User: The target is a DUF3572 domain-containing protein from Rhodospirillales.

Target sequence: MTPESAETVALKALAFIAADSDELERLLARTGLTPETLRSQAGDPALLGGVLDFLLEQDDRLLAFCQDAGLAPEETTRARSRLPGGAGEMVLP

Starting nanobody, numbered sequentially along the chain: QVQLQESGGGLVQPGGSLRLSCAASGDISSFLGMGWYRQSPGKQRELVATIILSGVAFHVYSVKGRFTISRENAKNAWYLQMNSLKPEDTGVYYCHAIDPDLRKSWGQGTQVTVSS

Expert: All structures and binding changes here come from computer prediction, not lab experiments.

User: Is the nanobody's Leu102→Val mutant predicted to bind worse?

Expert: No, better, so it becomes the parent. In CDR3, Leu102 rests on the target's Leu24, Glu25 and Leu28, whereas valine makes no steady contact. The binder's Pro100 now reaches target Leu24 and Pro35, so the shorter side chain may let the loop resettle.

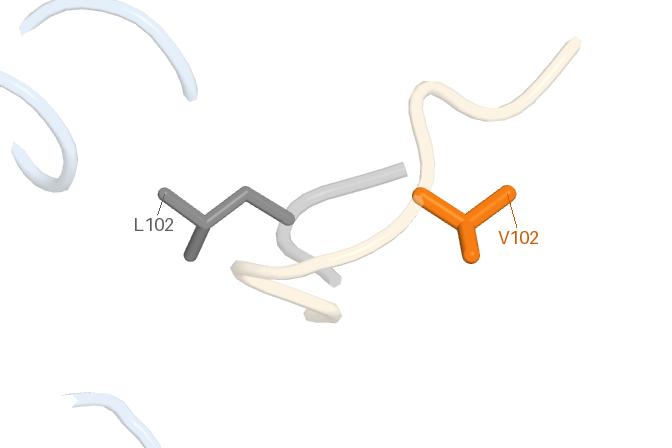
Leu102→Val with the old binder overlaid; close-ups show old side chains in gray, new ones in orange and any nearby target residues in blue. The close-ups each come from a single predicted structure, whose polar contacts are dashed; the description keeps to bonds found in a majority of the models.

User: Does Ser30→Gly + Ile98→Val + Pro100→Asp enhance affinity, reduce it or leave it unchanged?

Expert: It reduces predicted affinity. Gly30 retains a backbone hydrogen bond to target Arg39, and Val98 trades target Ala18 for Ser21. Asp100 gives up proline's packing on Leu24 and Pro35, a nonpolar patch that probably suits a charge poorly.

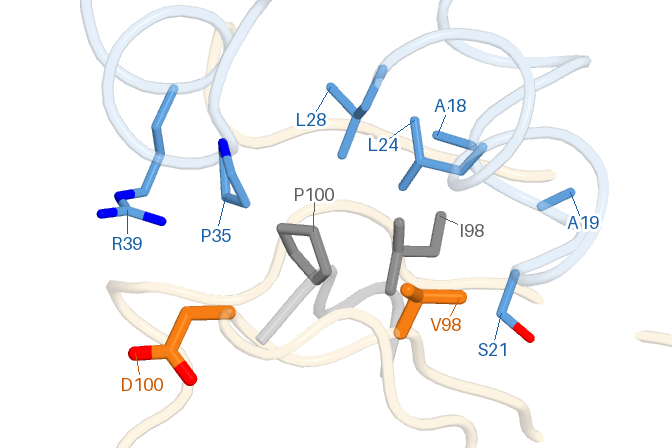
Ile98→Val and Pro100→Asp near target Ala18, Ser21, Leu24 and Pro35.

User: Your verdict on Ser30→Tyr + Ser54→Tyr + Arg103→Ser: tighter, looser or the same?

Expert: Looser, by prediction. Tyr54 gains contact with the target's Leu11 and Gly43, but Tyr30 loses the bond to Arg39, and Ser103 cannot replace arginine's salt bridges to Asp22 and Glu25. The losses may outweigh the gain.

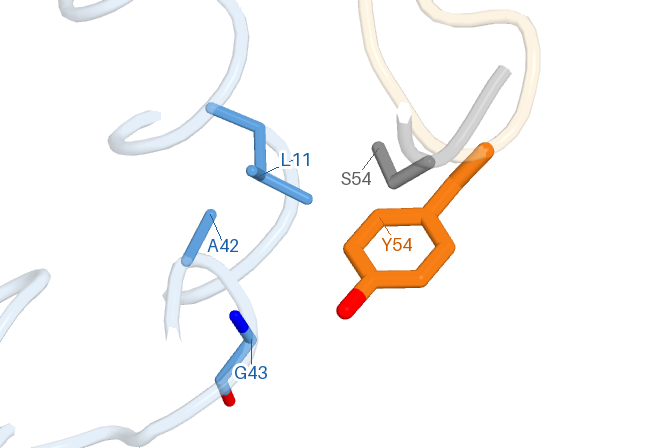
Ser54→Tyr beside target Leu11, Ala42 and Gly43.

User: Keep, cut or indifferent on Leu53→Asp + Phe58→Tyr + Pro100→Asp?

Expert: Cut; modelled binding worsens. Asp53 and Tyr58 retain their predecessors' target partners. Asp100 again sheds the packing on target Leu24 and Pro35, and the binder's Arg103 loses its salt bridges, making CDR3 a plausible culprit.

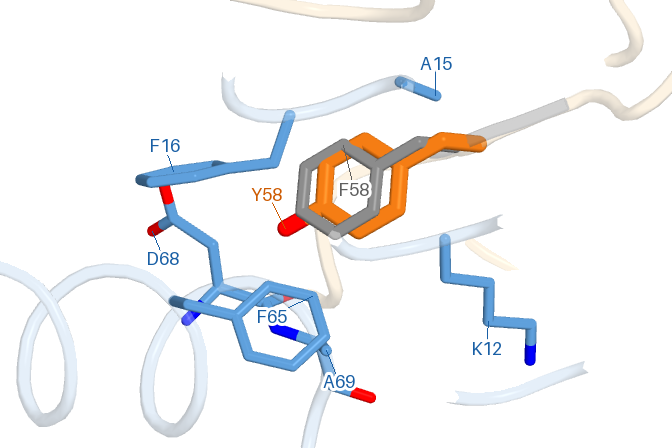
Phe58→Tyr among target Phe16, Phe65, Asp68 and Ala69.

User: Is Phe31→Leu better, worse or the same as the parent?

Expert: About the same in predicted binding, so the parent stays. Either CDR1 residue only grazes target Arg39, suggesting that the ring contributes little.

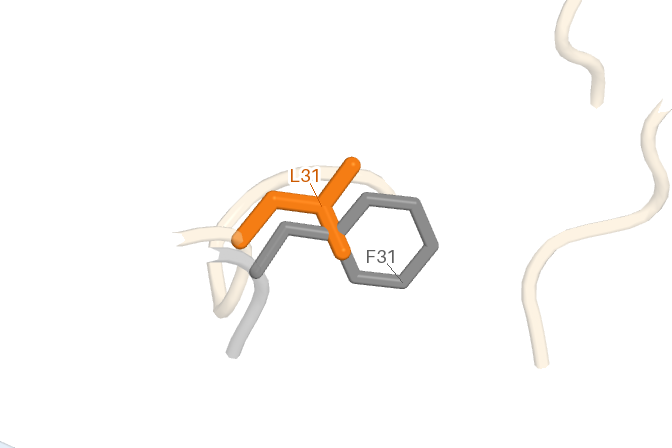
Phe31→Leu, with no target residue close enough to draw.

User: Is binding better after Ser29→Thr + Ile52→Val + Leu53→Asp?

Expert: No, it is predicted to be far worse. In the parent, CDR2's Ile52 and Leu53 lie against target Ala15 and Arg39. Trimming one and charging the other may undermine that packing, but the mutant has no reliable pose to examine.

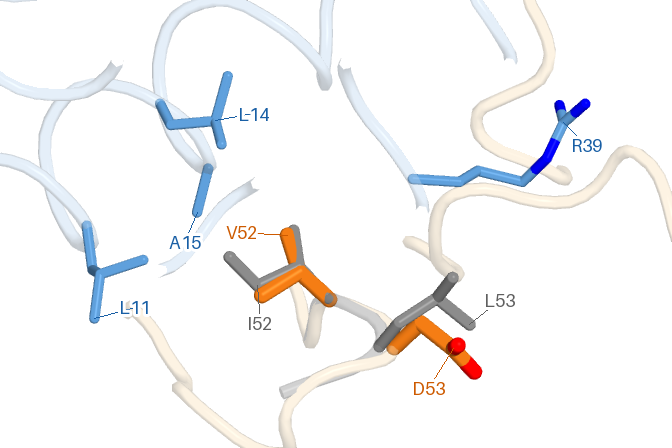
Ile52→Val and Leu53→Asp near target Leu14, Ala15 and Arg39.

User: Will Leu53→Phe + Val56→Ile + Lys104→Glu bind worse?

Expert: No, predicted binding improves, making this the parent. Leucine meets only target Arg39, while the broader Phe53 also covers Leu38 and Ala42. Ile56 stays on target Leu11. Unlike lysine, Glu104 hydrogen-bonds to target Ser21, despite the like charge of nearby Asp20. Either gain could be responsible.

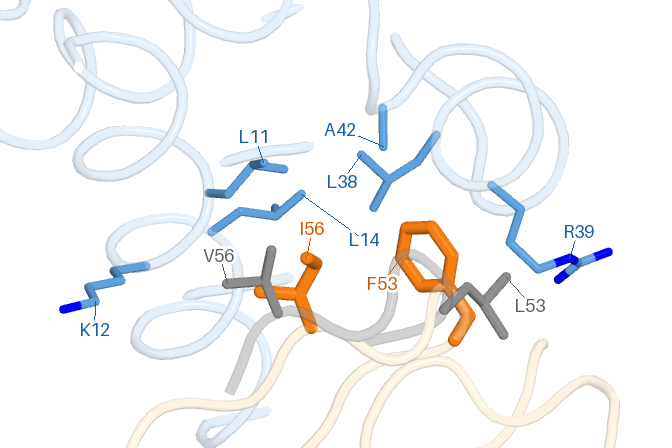
Leu53→Phe and Val56→Ile near target Leu11, Leu38, Arg39 and Ala42.

User: How would you classify the effect of Ser30→Asp + Ile52→Val + Phe53→Thr on affinity?

Expert: Strongly reducing, in the prediction. Val52 loses target Leu14, and Thr53 loses Leu38 and Ala42, so the smaller side chains probably leave this hydrophobic surface underfilled. Asp30, like serine, hardly reaches Arg39.

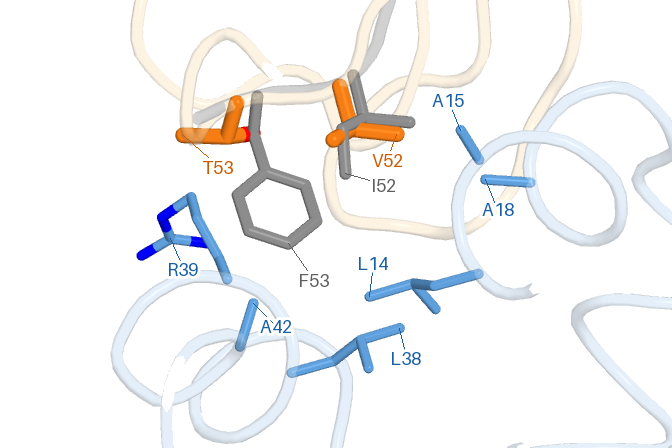
Ile52→Val and Phe53→Thr near target Leu14, Ala15, Leu38 and Ala42.

User: Tighter, looser or the same with Ser30→Leu + Thr50→Tyr + Phe53→Leu?

Expert: Much looser, as modelled. Leu53 gives up target Leu38 and Ala42, and Leu30 adds little. Threonine sits on target Ala15 and Ala19, whereas Tyr50 shifts to Ala18 and Ala19, perhaps being too bulky for such a close approach.

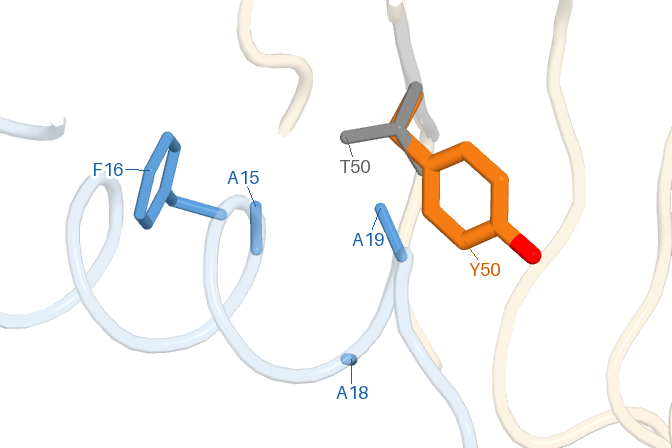
Thr50→Tyr against target Ala15, Ala18 and Ala19.

User: What's your call on Phe31→Leu + Gly33→Ala + Ala57→Thr?

Expert: Keep it as the parent; predicted binding improves. Ala33 settles its methyl on target Ala18, which glycine scarcely touches, and the binder's backbone at positions 29 to 31 now hydrogen-bonds to target Arg39. Thr57 makes no steady contact. Since Phe31→Leu alone is neutral in the earlier parent, Ala33 may matter, though it is never tested separately.

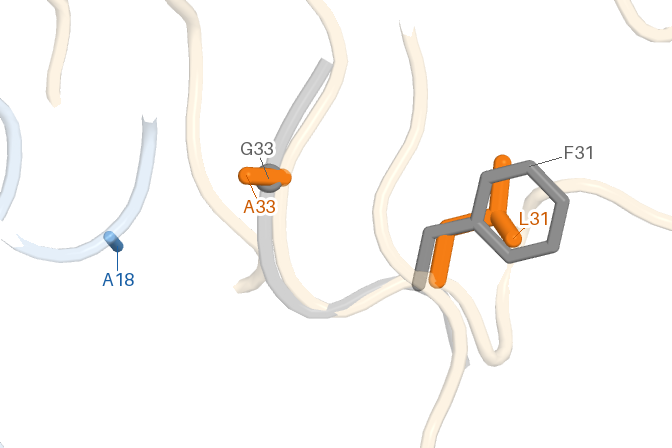
Gly33→Ala and Phe31→Leu, with target Ala18.

User: How does Leu31→Val compare with the parent?

Expert: Worse, by prediction. Binder positions 30 and 31 both lose their bonds to target Arg39. These are backbone bonds, so the side chain presumably acts through the loop's shape.

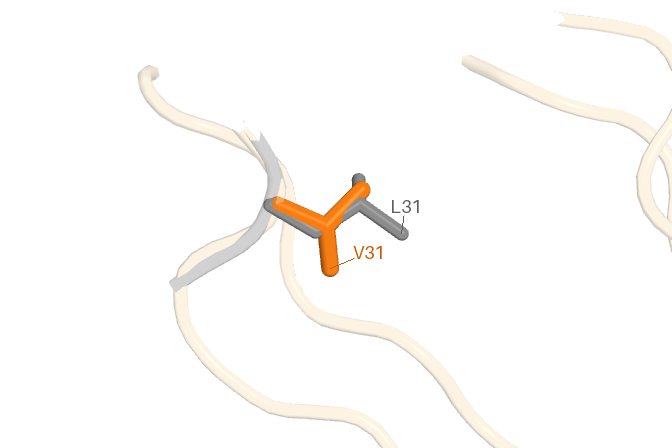
Leu31→Val, with no target residue close enough to draw.

User: Does binding improve after Thr50→Leu + Phe58→Asp + His96→Tyr?

Expert: No, it is expected to be far worse. Phe58 nestles among target Lys12, Phe16, Asp68 and Ala69, while aspartate holds none of them. CDR1's backbone bonds to Arg39 also vanish. Leu50 trades target Ala19 for Ala18, and Tyr96's new hydrogen bond to Ala19 apparently cannot compensate.

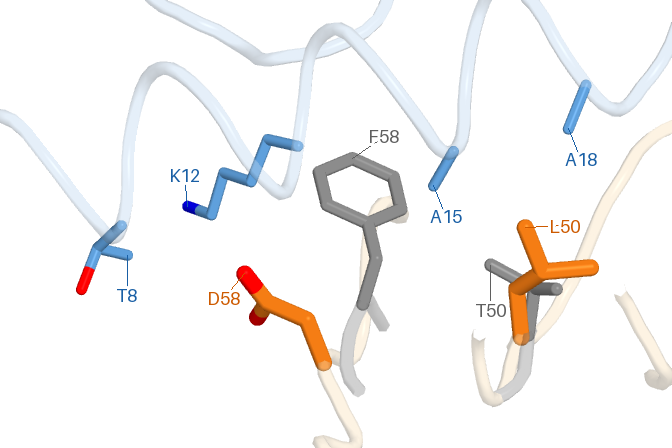
Phe58→Asp and Thr50→Leu, with the old binder overlaid, near target Lys12, Ala15 and Ala18.

User: Is Phe58→Arg going to bind worse?

Expert: Yes, far worse in the model. Arginine gains a salt bridge to target Asp68 and a hydrogen bond to Phe16's backbone, but loses Lys12 and Ala69, and CDR1's hold on Arg39 loosens. This single change suggests that the site values a ring's packing above charge pairing.

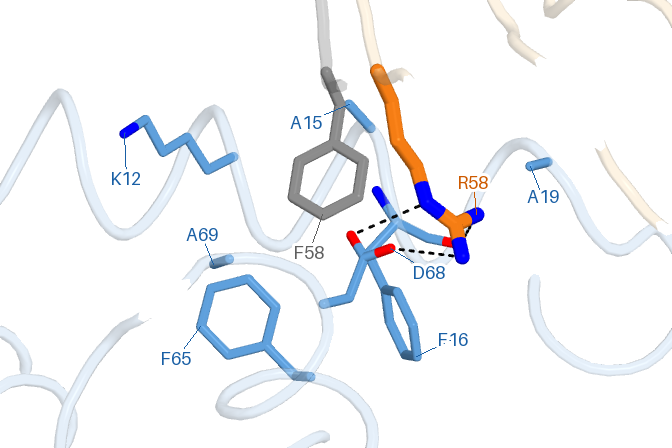
Phe58→Arg among target Lys12, Phe16, Asp68 and Ala69.

User: Is Leu31→Asn + Ile52→Leu + Ile98→Gly affinity-enhancing, reducing or neutral?

Expert: Sharply reducing, by prediction. Glycine removes the side chain that lies along target Ala19, Asp20 and Ser21, and leucine reshapes the one facing Leu14 and Ala15. With no dependable pose, the cause stays uncertain.

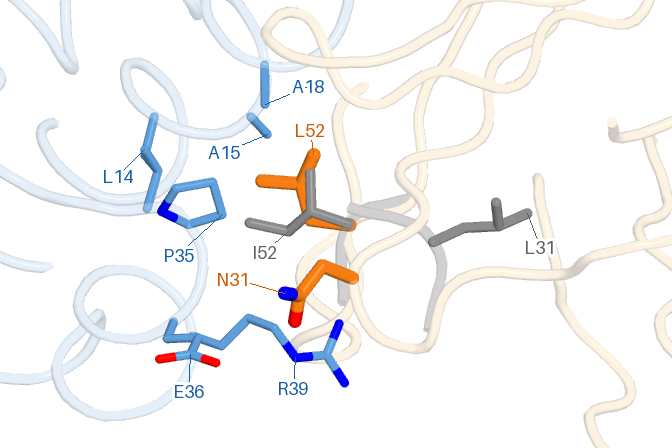
Ile52→Leu and Leu31→Asn laid onto the parent's pose, near target Leu14, Ala15 and Arg39.

User: And your verdict on Phe53→Arg + Thr57→Asp + Glu104→Ile?

Expert: Predicted binding is much looser. The nanobody docks differently: Arg53 leaves the target's Leu38, Arg39 and Ala42, Ile104 moves from Ser21 to Lys12, and position 57 still lacks steady contact. Repulsion between Arg53 and target Arg39 may contribute.

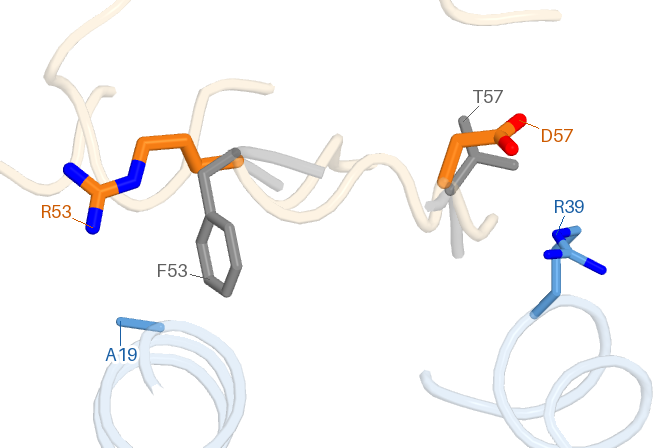
Phe53→Arg and Thr57→Asp, with the old binder overlaid, and target Ala19 and Arg39.

User: Would you keep or cut Ser30→His + Ile52→Arg + Glu104→His?

Expert: Cut; computed binding is far worse, and no trustworthy pose emerges. A long, charged Arg52 probably fits badly where isoleucine meets target Leu14 and Ala15, though the other changes also replace residues that hydrogen-bond to the target.

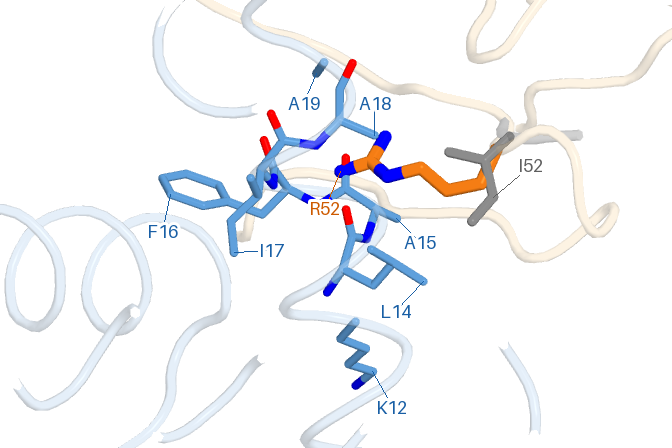
Ile52→Arg laid onto the parent's pose, near target Leu14, Ala15 and Ala18.

User: Is Ser30→Tyr + Leu31→Ile + Leu32→His better, worse or the same?

Expert: Far worse, as predicted, and the contacts don't explain why. The backbone bonds to target Arg39 survive, and His32 adds target Leu24 to leucine's partners, Pro35 and Arg39.

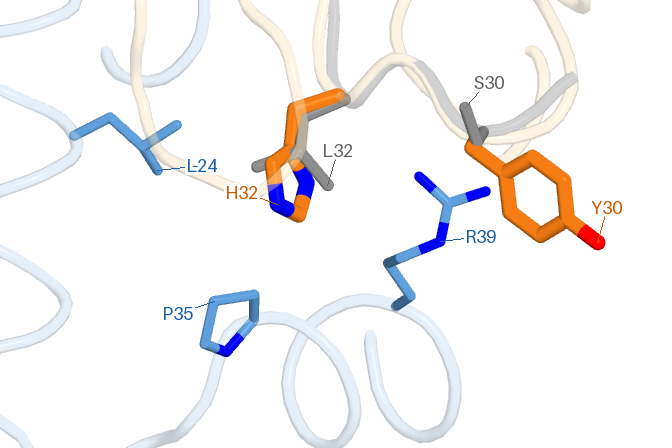
Leu32→His and Ser30→Tyr near target Leu24, Pro35 and Arg39.

User: Is binding better after Leu31→Asn + His96→Glu + Ile98→Glu?

Expert: No, modelled binding is far worse. Glu98 hydrogen-bonds to target Ser21 but loses isoleucine's packing on Ala19 and Asp20, while Glu96, like histidine, only brushes Ala19. Added negative charge near target Asp20 may be unfavorable, and binder positions 30 and 31 also release Arg39.

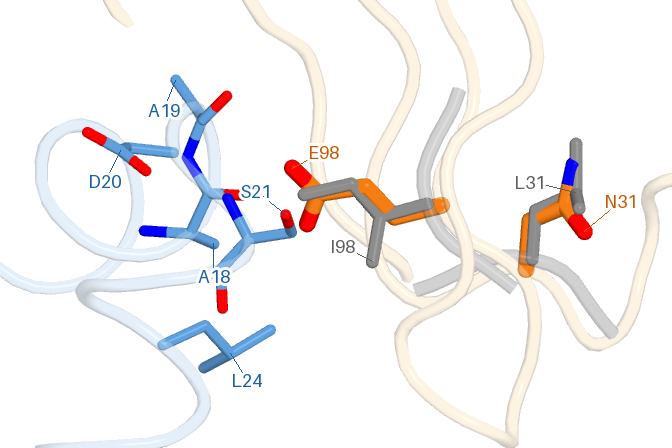
Ile98→Glu and Leu31→Asn, with target Ala19, Asp20 and Ser21.

User: Which design is best overall?

Expert: The one carrying Phe31→Leu + Gly33→Ala + Leu53→Phe + Val56→Ile + Ala57→Thr + Leu102→Val + Lys104→Glu. It is predicted to bind far better than the start, with a confidently modelled interface.

Final sequence: QVQLQESGGGLVQPGGSLRLSCAASGDISSLLAMGWYRQSPGKQRELVATIIFSGITFHVYSVKGRFTISRENAKNAWYLQMNSLKPEDTGVYYCHAIDPDVRESWGQGTQVTVSS

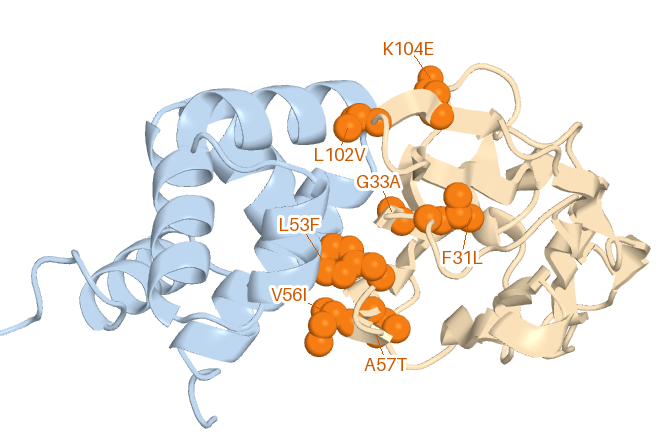
The final complex, with the target pale blue, the binder pale orange and side chains that differ from the start as orange spheres.

User: What does this target want from a binder?

Expert: The predictions favor snug, mostly hydrophobic packing on the target helix from Leu11 to Ala19. The binder supplies small residues, Ala33 and Thr50, over its alanines, with Ile52 on Leu14 and Ala15 and Ile56 on Leu11. Aromatic rings flank these: Phe53 on target Leu38, Arg39 and Ala42, and Phe58 between target Phe16 and Asp68.

Around that core, the favored design hydrogen-bonds its CDR1 backbone to target Arg39, supported by Leu31. Its framework Tyr37 and Tyr61 bond to the backbone of target Ala19 and Asp68. In CDR3, Ile98 and the compact Val102 lie beside target Ser21, to which Glu104 hydrogen-bonds.

The predictions disfavor arginine replacing Phe58 and valine replacing Leu31, each shown by a single change. Less certainly, since these changes come in groups, they argue against bulk at binder position 50, smaller residues at 52 and 53, and charges at 52, 53, 98 and 100.